# Nanobody design against an Alistipes GNAT acetyltransferase

The target is an acetyltransferase of the GNAT family from Alistipes, possibly a single domain of the protein. The site spans several strands, their neighboring loops and the edge of a helix, and mixes hydrophobic and charged side chains. All structures and outcomes here are computed predictions from a structural model, plausible but not measured by experiment.

Target sequence: MVRQEALPAAEIYVIRDSGNGFAAFAGIGADRLEMLFVAPSARGKGLGRELVEHVAVHCGVRRVDVNEQNAQAAGFYARMGFRIVSRDALDPSGRPYPILHLER

Starting nanobody (VHH): QVQLQESGGGLVQAGGSLRLSCAASGSLSSLRADTWYRQAPGKQREWVATMVTNVGASYASSVEGRFTLSRDNAKNTVYLQMNSLKPEDTAVYYCNLQEGSLSYWGQGTQVTVSS

Co-folded model of the target and the binder:
Amino acid sequence: MVRQEALPAAEIYVIRDSGNGFAAFAGIGADRLEMLFVAPSARGKGLGRELVEHVAVHCGVRRVDVNEQNAQAAGFYARMGFRIVSRDALDPSGRPYPILHLER
Amino acid sequence: QVQLQESGGGLVQAGGSLRLSCAASGSLSSLRADTWYRQAPGKQREWVATMVTNVGASYASSVEGRFTLSRDNAKNTVYLQMNSLKPEDTAVYYCNLQEGSLSYWGQGTQVTVSS
């Protein structure tokens, strides 16, 4: 059975709303925030901050990658205490969409 | 590289149904978010629904109860089943796939709902 060692397990932290599935989630792997999503219908309630603070404090998450062109996300992570430590000019698939590597 | 191809758009009468498909090609990880957006002429792009692997789906209030996301893992395809269509659902529908810092967009498919 190959699954335990061949696939990195992502831990998922979810905030659900009543009747609509999920309001927000964070996916992590090791010390990296792999994905953060807040449903647009649930924005403006601080859910993104709540999830990031939770995983940073309780799960040791301290790294995140963000597309340089996504200024709103980059600004959000800066306010959460992440700072830029490096930059790749190409994304992981080789496209010219630069990636900022952030750490806190 | 991942490429996305939308299909299934067209002209339909109010009250009718359409199923949109977003087929992905290329390598994909297990943690991903598949999102549909739509954009009517002269309007900002509007979020419709998102499905996240092992988490579930969430829908905009304007479509909840009428639209349903599903995924066929064997075909690497996400579907948006649109029922009880209204003229205000008329738009170009775009699929988006997100995997970590990677974001991929399809070209869009037109949905037109006549009264």
């Amino acid at each position: 059975m190959v699954r335990q060692e061949a696939l990195p397990a992502a831990e998922i932290y979810v905030i659900r709303d009543s009747g609509n599935g999920f309001a927000a989630f964070a996916g992590i792997g090791a010390d990296r925030l792999e994905m953060l999503f807040v449903a647009p219908s649930a924005r403006g309630k601080g859910l993104g901050r709540e999830l990031v603070e939770h995983v940073a404090v309780h799960c040791g998450v301290r790294r995140v990658d963000v597309n340089e062109q996504n200024a709103q996300a980059a600004g959000f992570y800066a306010r959460m205490g992440f700072r830029i430590v490096s930059r790749d000019a190409l994304d992981p698939s080789g496209r010219p969409y630069p990636i900022l590597h952030l750490e806190r | 590289q991942v490429q996305l191809q939308e299909s299934g758009g067209g002209l339909v009468q109010a009250g009718g149904s359409l199923r949109l498909s977003c087929a992905a090609s290329g390598s994909l990880s297990s943690l991903r978010a598949d999102t549909w957006y739509r954009q009517a002429p002269g309007k900002q792009r509007e979020w419709v629904a998102t499905m996240v692997t092992n988490v579930g789906a969430s829908y905009a209030s304007s479509v909840e109860g009428r639209f349903t996301l599903s995924r066929d893992n064997a075909k690497n395809t996400v579907y948006l089943q649109m029922n009880s269509l209204k003229p205000e659902d008329t738009a170009v529908y775009y699929c988006n796939l997100q995997e970590g810092s990677l974001s991929y967009w399809g070209q869009g498919t037109q949905v037109t709902v006549s009264s």

Residues are numbered sequentially along each chain, not by an antibody scheme.

In the starting design, the binder's framework residue W47 rests on target A39 and P40. In CDR2, T50 meets target F37, V52 meets F22 and F25, and V55 lies against I12, V14 and F22 while its backbone hydrogen-bonds to R16. Binder S58 touches target F22 and hydrogen-bonds to its backbone. In CDR3, L102 contacts target D91 and P92, and S103 and Y104 engage R95. All mutations below are in the binder.

## A33→I, Q98→W, S101→D and L102→V

This mutant is strongly disfavored by the calculation relative to the starting design. Originally, A33 in CDR1 and Q98 in CDR3 graze target M35, S101 grazes D65, P92 and I99, and L102 rests on D91 and P92. The mutant has no reliable pose. An aspartate near target D65 could be repelled, but no single mutation can be blamed.

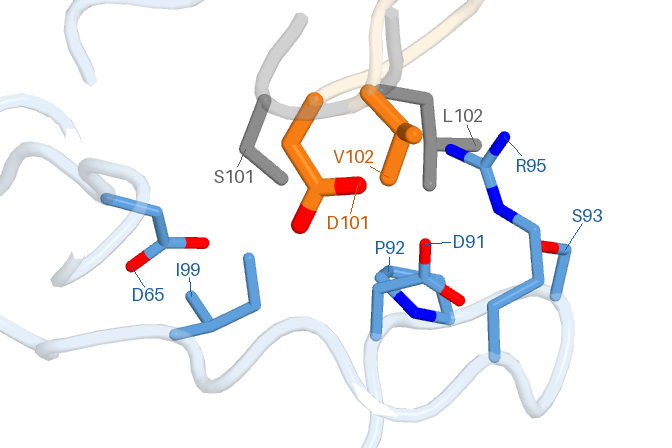
S101→D and L102→V laid onto the earlier pose near target D65, D91 and P92, with old side chains gray, new ones orange and target residues blue. These views use one predicted model apiece and draw its polar contacts as dashes; the text counts only contacts that most of the models share.

## A33→K, N54→S, S101→L and L102→V

Computed binding goes up. K33 reaches target M35 and F37, and S54 in CDR2 contacts L7, where asparagine had no stable partner. L101 sits against target D65, P92 and I99, which serine only brushed, while V102 lies on P92 and S93. The longer side chains at 33 and 101 plausibly cover more nonpolar surface, although the credit is shared. All four mutations are carried forward.

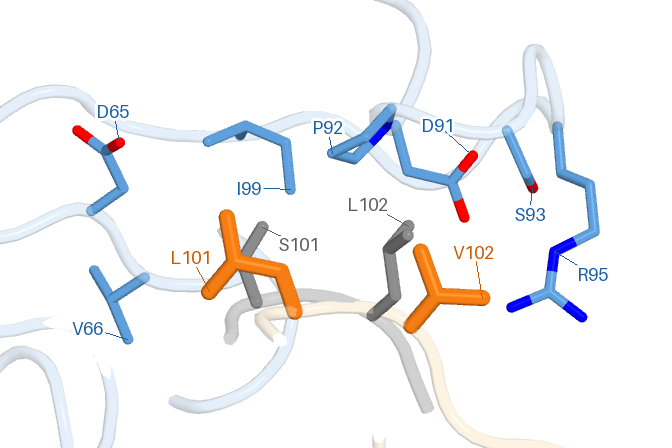
S101→L and L102→V with target D65, P92, S93 and I99.

## G100→I

The mutant is inferior by the score to the best design so far. G100 in CDR3 lightly touches target E34 and M35, whereas isoleucine presses on E34. A hydrophobic group is a poor partner for a carboxylate, and the loop may also need glycine's flexibility. Glycine stays.

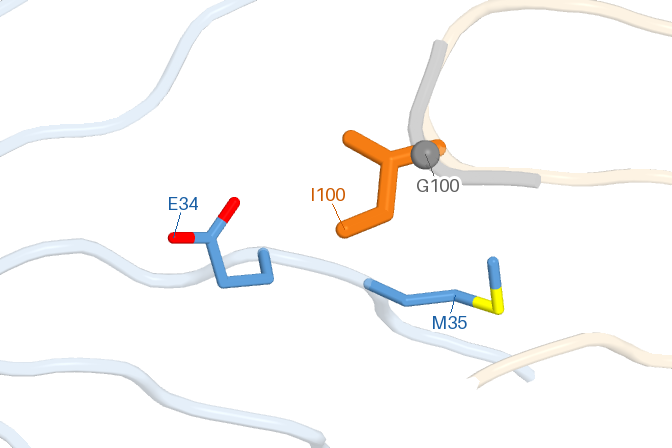
G100→I beside target E34 and M35.

## K33→W and V52→I

The calculation favors this pair. W33 keeps lysine's contacts with target M35 and F37 and adds F25. I52 lies on target F25 and M35, where valine met F22 and F25. Binder L31 also gains target A10, and T50 gains F22. Larger nonpolar side chains probably fit this aromatic and methionine surface more fully. Both are kept, their separate contributions unknown.

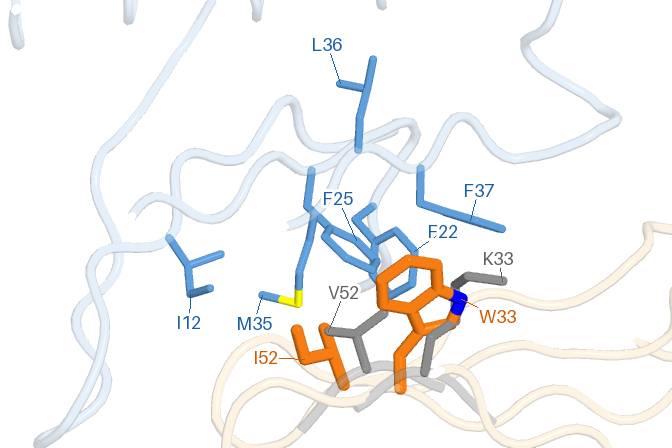
K33→W and V52→I with target F22, F25, M35 and F37.

## A57→Y and L101→R

Computed binding drops sharply. Before the change, A57 in CDR2 skims target G21 and F22, and L101 contacts D65, P92 and I99. Afterward the model cannot place the binder with confidence. Arginine might be expected to pair with target D65, but any such benefit may be outweighed by lost hydrophobic contact or by crowding from tyrosine. Neither is kept.

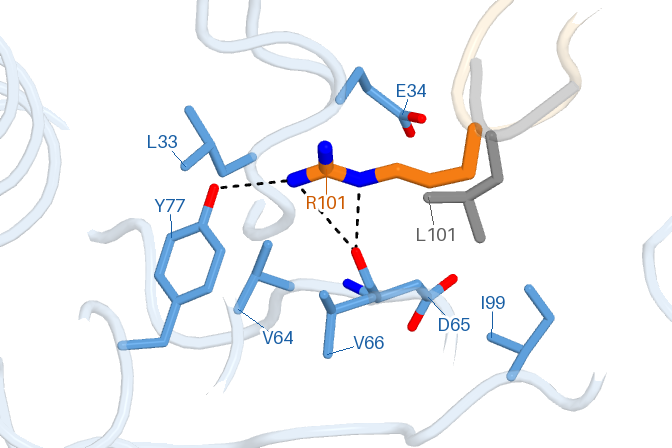
L101→R near target E34, D65 and I99.

## E99→Q

This mutation is computed to be favorable and joins the best design so far. Neither glutamate nor glutamine at this CDR3 position contacts the target consistently, so contacts do not explain the gain. Removing a negative charge may help a loop that lies near acidic target residues such as E34 and D65.

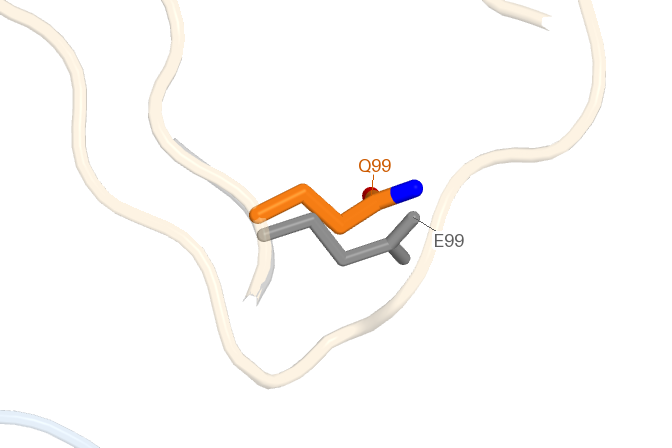
E99→Q, with no target residue close enough to draw.

## T53→V and G100→I

By the score, this mutant is far inferior. T53 in CDR2 rests on target L7, a contact valine loses, and I100 only grazes target R32 and E34. The binder shifts: W47 gains target F37 while W33 loses it, and L31 leaves A9 and A10. Isoleucine at 100 was already unfavorable alone in an earlier design, and valine may add to the cost. Both are discarded.

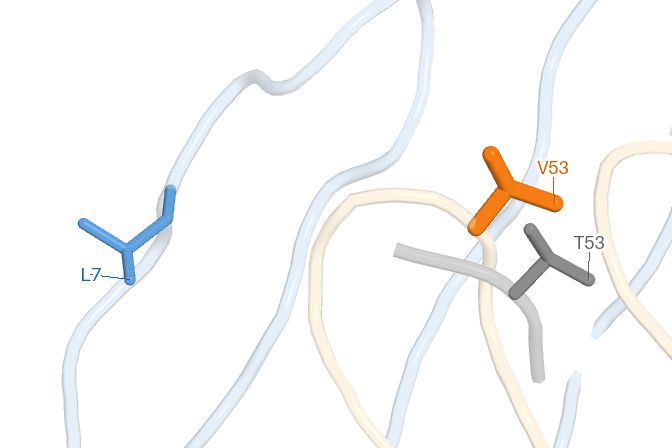
T53→V beside target L7.

## S30→Y, S54→Y, A57→P and S58→M

The calculation strongly disfavors these mutations and yields no dependable pose. In the best design so far, S30 in CDR1 brushes target A9, S54 contacts L7, A57 skims G21 and F22, and S58 bonds to the F22 backbone. Methionine lacks serine's hydroxyl, proline constrains the loop and the tyrosines add bulk. Any of these could be responsible, and none is retained.

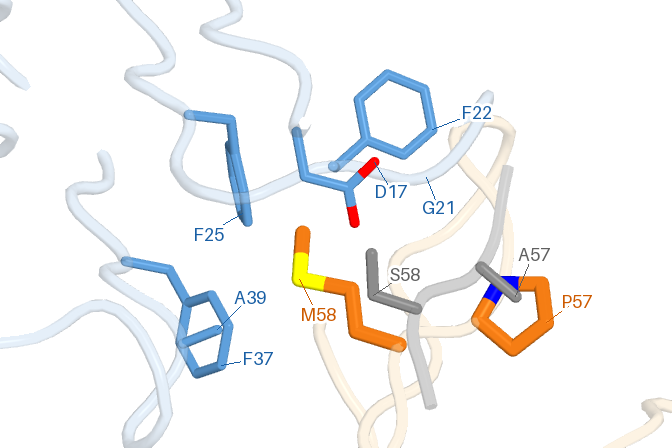
A57→P and S58→M near target G21, F22 and A39.

## S30→Q and L31→I

This CDR1 pair is computed to be very unfavorable and is dropped. S30 had grazed target A9 and L31 had covered A9 and A10, but neither replacement holds a contact. The pose moves, with W33 trading target F37 for I12 and G27, T50 losing F37 and I52 losing L7. Isoleucine branches closer to the backbone than leucine and may reshape the loop, though glutamine could also contribute.

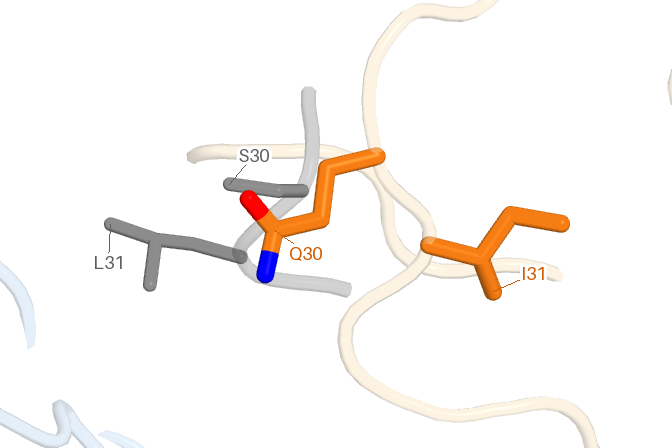
S30→Q and L31→I, with the old binder laid onto the new pose and no target residue within drawing range.

## S30→T, L31→Y, S58→N and S103→G

Computed binding goes down by a wide margin. Y31 keeps leucine's contacts and adds hydrogen bonds to the backbone of target A9 and A10. N58 preserves the bond to target F22 and reaches A39, while T30 and G103 remain marginal contacts. Elsewhere, W47 loses target A39 and I52 loses L7 and M35. The new hydrogen bonds may come at the expense of central hydrophobic packing. The set is not kept.

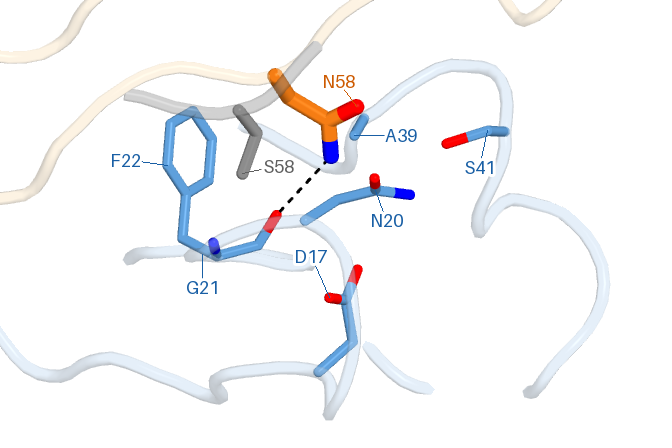
S58→N with target G21, F22 and A39.

## G100→I in the W33, I52, Q99 background

The mutation is disfavored by the calculation. Glycine has no persistent target contact here, while isoleucine again presses on target E34, and binder I52 loses L7. The repeated result suggests that this position does not welcome a branched hydrophobic side chain, so G100 remains.

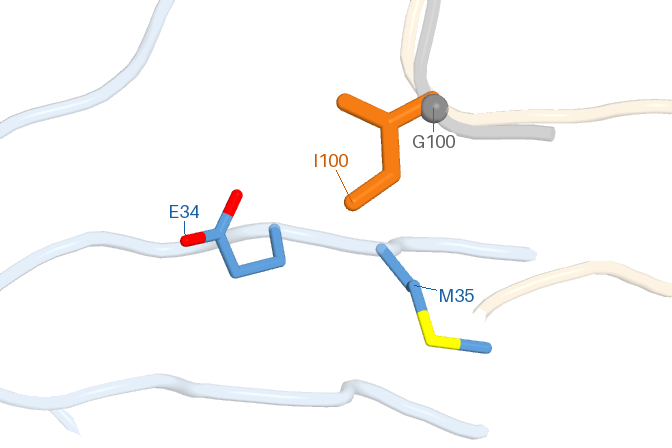
G100→I next to target E34 and M35.

## S54→N, G56→Y, A57→V and S58→V

This mutant is far inferior by the score and has no convincing pose. It alters S54 on target L7, the lightly touching G56 and A57 near F22, and S58 with its bond to the F22 backbone. N54 was compatible with the starting pose, so added bulk at 56 and 57 or the missing hydroxyl at 58 seems a likelier cause. Nothing is carried forward.

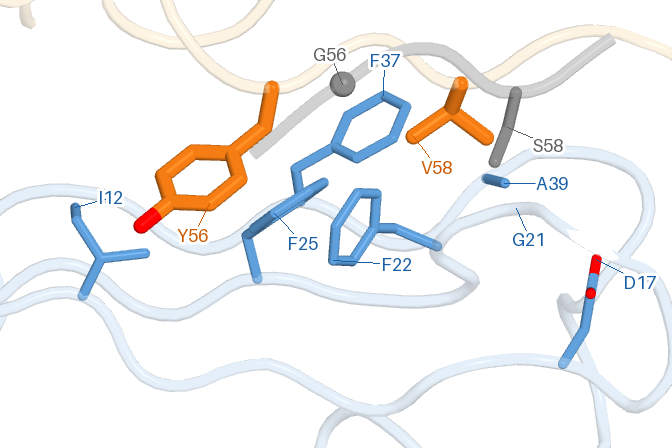
G56→Y and S58→V near target D17, G21 and F22.

## T53→V

Computed binding falls steeply, and threonine stays. Valine barely reaches target L7, on which threonine rested. Binder L31 loses target A9 and A10, W33 gives up F37 to W47, and W33 and I52 gain I12. Since the two side chains are nearly the same shape, the threonine hydroxyl may help organize the binding loops, although it has no evident hydrogen bond to the target.

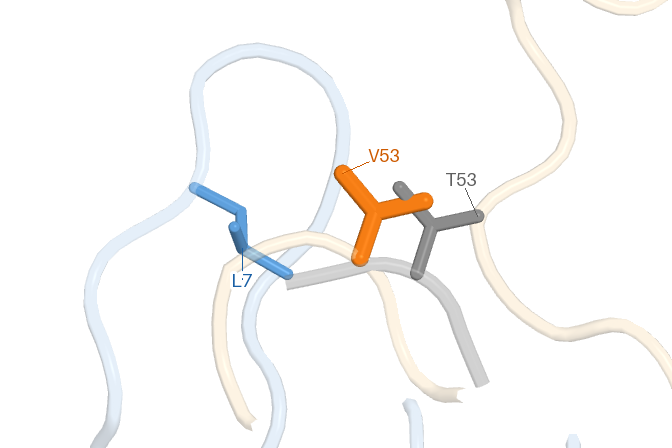
T53→V with target L7.

## T50→S and G56→N

These CDR2 mutations are computed to be highly unfavorable. S50 keeps target F37 but loses F22, consistent with the missing methyl group. N56 contacts target N20 and bonds to its backbone, where glycine only skimmed F22. Meanwhile V55 loses its bond to target R16, I52 loses L7, and L31 moves from A9 toward E34 and M35. The new bond apparently cannot offset these losses, and both mutations are set aside.

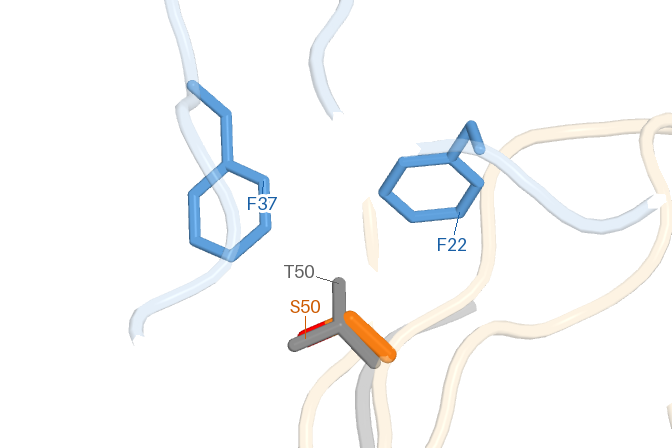
T50→S beside target F22 and F37.

## L31→S and L101→I

The score is essentially unchanged, so the best design so far stands. S31 only brushes target A10 and M35, giving up leucine's hold on A9 and A10. I101 extends from target D65 and I99 to V66, N67 and P92, and the S103 backbone bonds to R95. A loss in CDR1 may cancel a gain in CDR3, or both effects may be small.

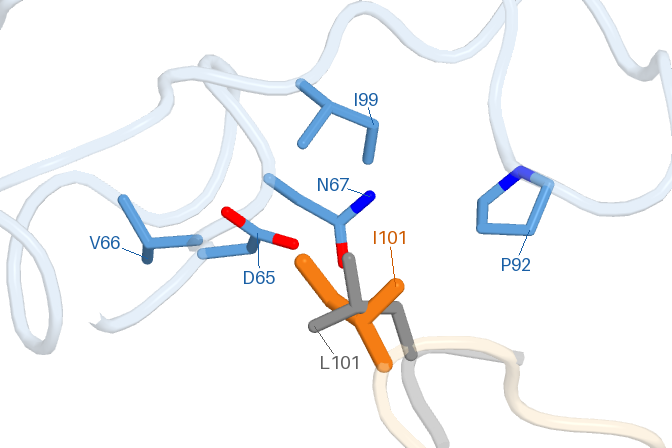
L101→I with target D65, V66, N67, P92 and I99.

## R32→G

The calculation is about neutral toward this CDR1 mutation, which is not adopted. Arginine barely meets target M35, glycine has no lasting contact, and binder L31 loses A10. The long charged side chain seems to contribute little.

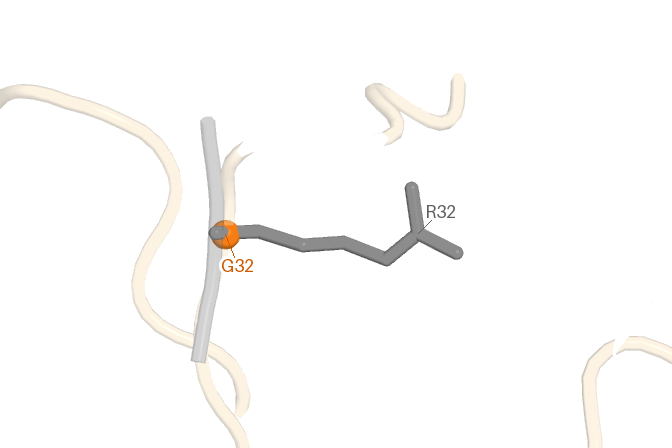
R32→G, with no target residue near enough to show.

## I52→V and S58→D

Computed binding goes down greatly, and no trustworthy pose emerges. I52 had contacted target L7, F22, F25 and M35, and S58 had bonded to the F22 backbone. Valine at 52 supported a pose in earlier designs, which casts suspicion on aspartate: it cannot donate a hydrogen bond as serine can, and it brings charge beside a phenyl ring. The pair is dropped without either being isolated.

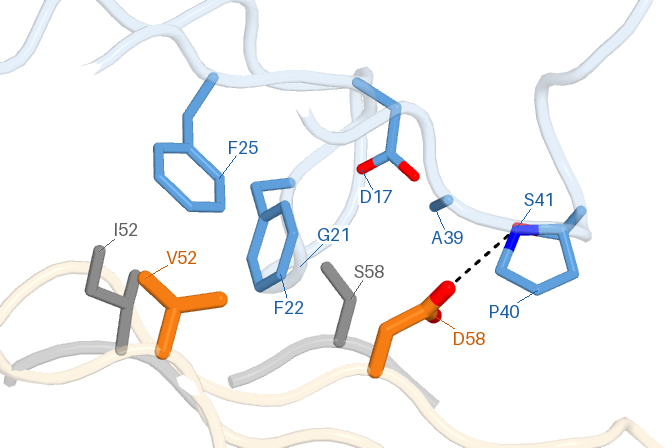
I52→V and S58→D near target D17, F22 and F25.

## V102→I

This mutant is about level by the score. Valine lightly touches target D91, P92, S93 and R95, whereas isoleucine settles against R95 and binder I52 loses L7. The extra carbon appears to bring no net benefit, and V102 is retained.

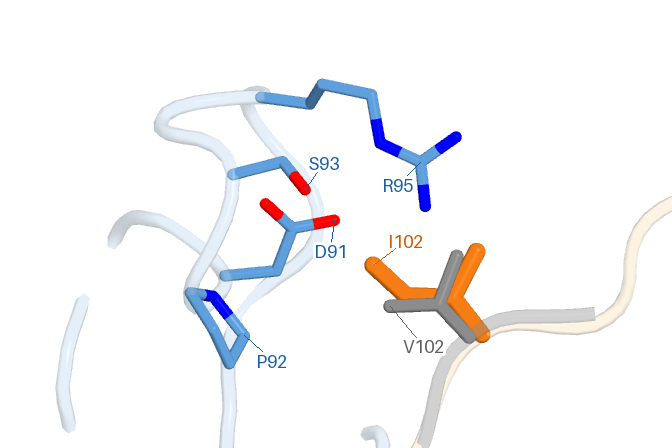
V102→I with target D91, P92, S93 and R95.

## T53→H and V55→Y

The pair is disfavored by the calculation and is not kept. H53 loses threonine's contact with target L7. Y55 still touches target V14 and F22 and hydrogen-bonds to R16, but loses I12. Binder L31 leaves target A9 and A10, I52 leaves L7, and W47 gains F37. The resemblance to T53→V suggests a cost of replacing threonine, although tyrosine may share the blame.

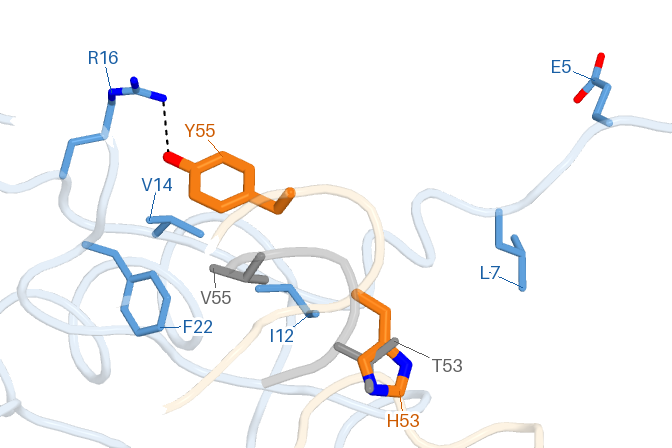
T53→H and V55→Y with target L7, I12, V14, R16 and F22.

## The best design

The best design overall is the one reached with E99→Q. It carries A33→W, V52→I, N54→S, E99→Q, S101→L and L102→V, and is far superior to the start by the score. Its predicted interface is moderately confident.

Final sequence: QVQLQESGGGLVQAGGSLRLSCAASGSLSSLRWDTWYRQAPGKQREWVATMITSVGASYASSVEGRFTLSRDNAKNTVYLQMNSLKPEDTAVYYCNLQQGLVSYWGQGTQVTVSS

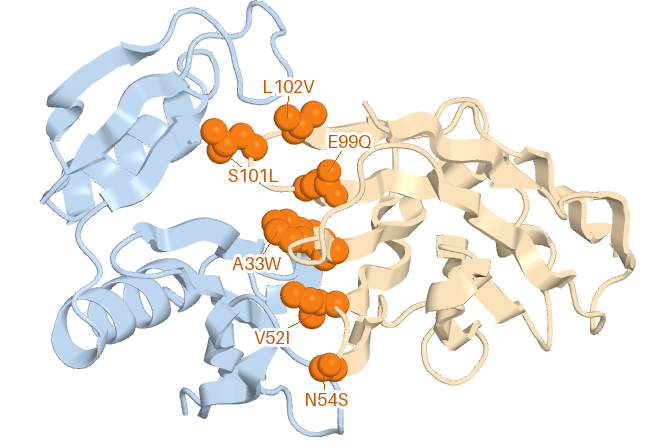
The final complex, with the target pale blue, the binder pale orange and side chains that differ from the start as orange spheres.

## What this target wants from a binder

The predictions favor hydrophobic coverage of target F22, F25, M35 and F37, supplied by binder W33, I52 and T50. Around this center, binder W47 rests on target A39 and P40, L31 on A9 and A10, and T53 and S54 on L7. V55 covers target I12, V14 and F22 and bonds to R16 through its backbone, while S58 offers a small polar group to the F22 backbone.

In CDR3, the calculations favor designs with leucine or isoleucine at 101, against target D65 and I99, and neutral glutamine over glutamate at 99. Positions 32 and 102 tolerate the mutations tested.

The clearest changes to avoid are T53→V and G100→I, each computed to be unfavorable alone. Mutants with larger residues at 56 or 57, a replacement for S58 or a charge at 101 also fare badly, though always in combination with other mutations. Added hydrogen bonds bring no net predicted gain in mutants that also lose the established hydrophobic contacts.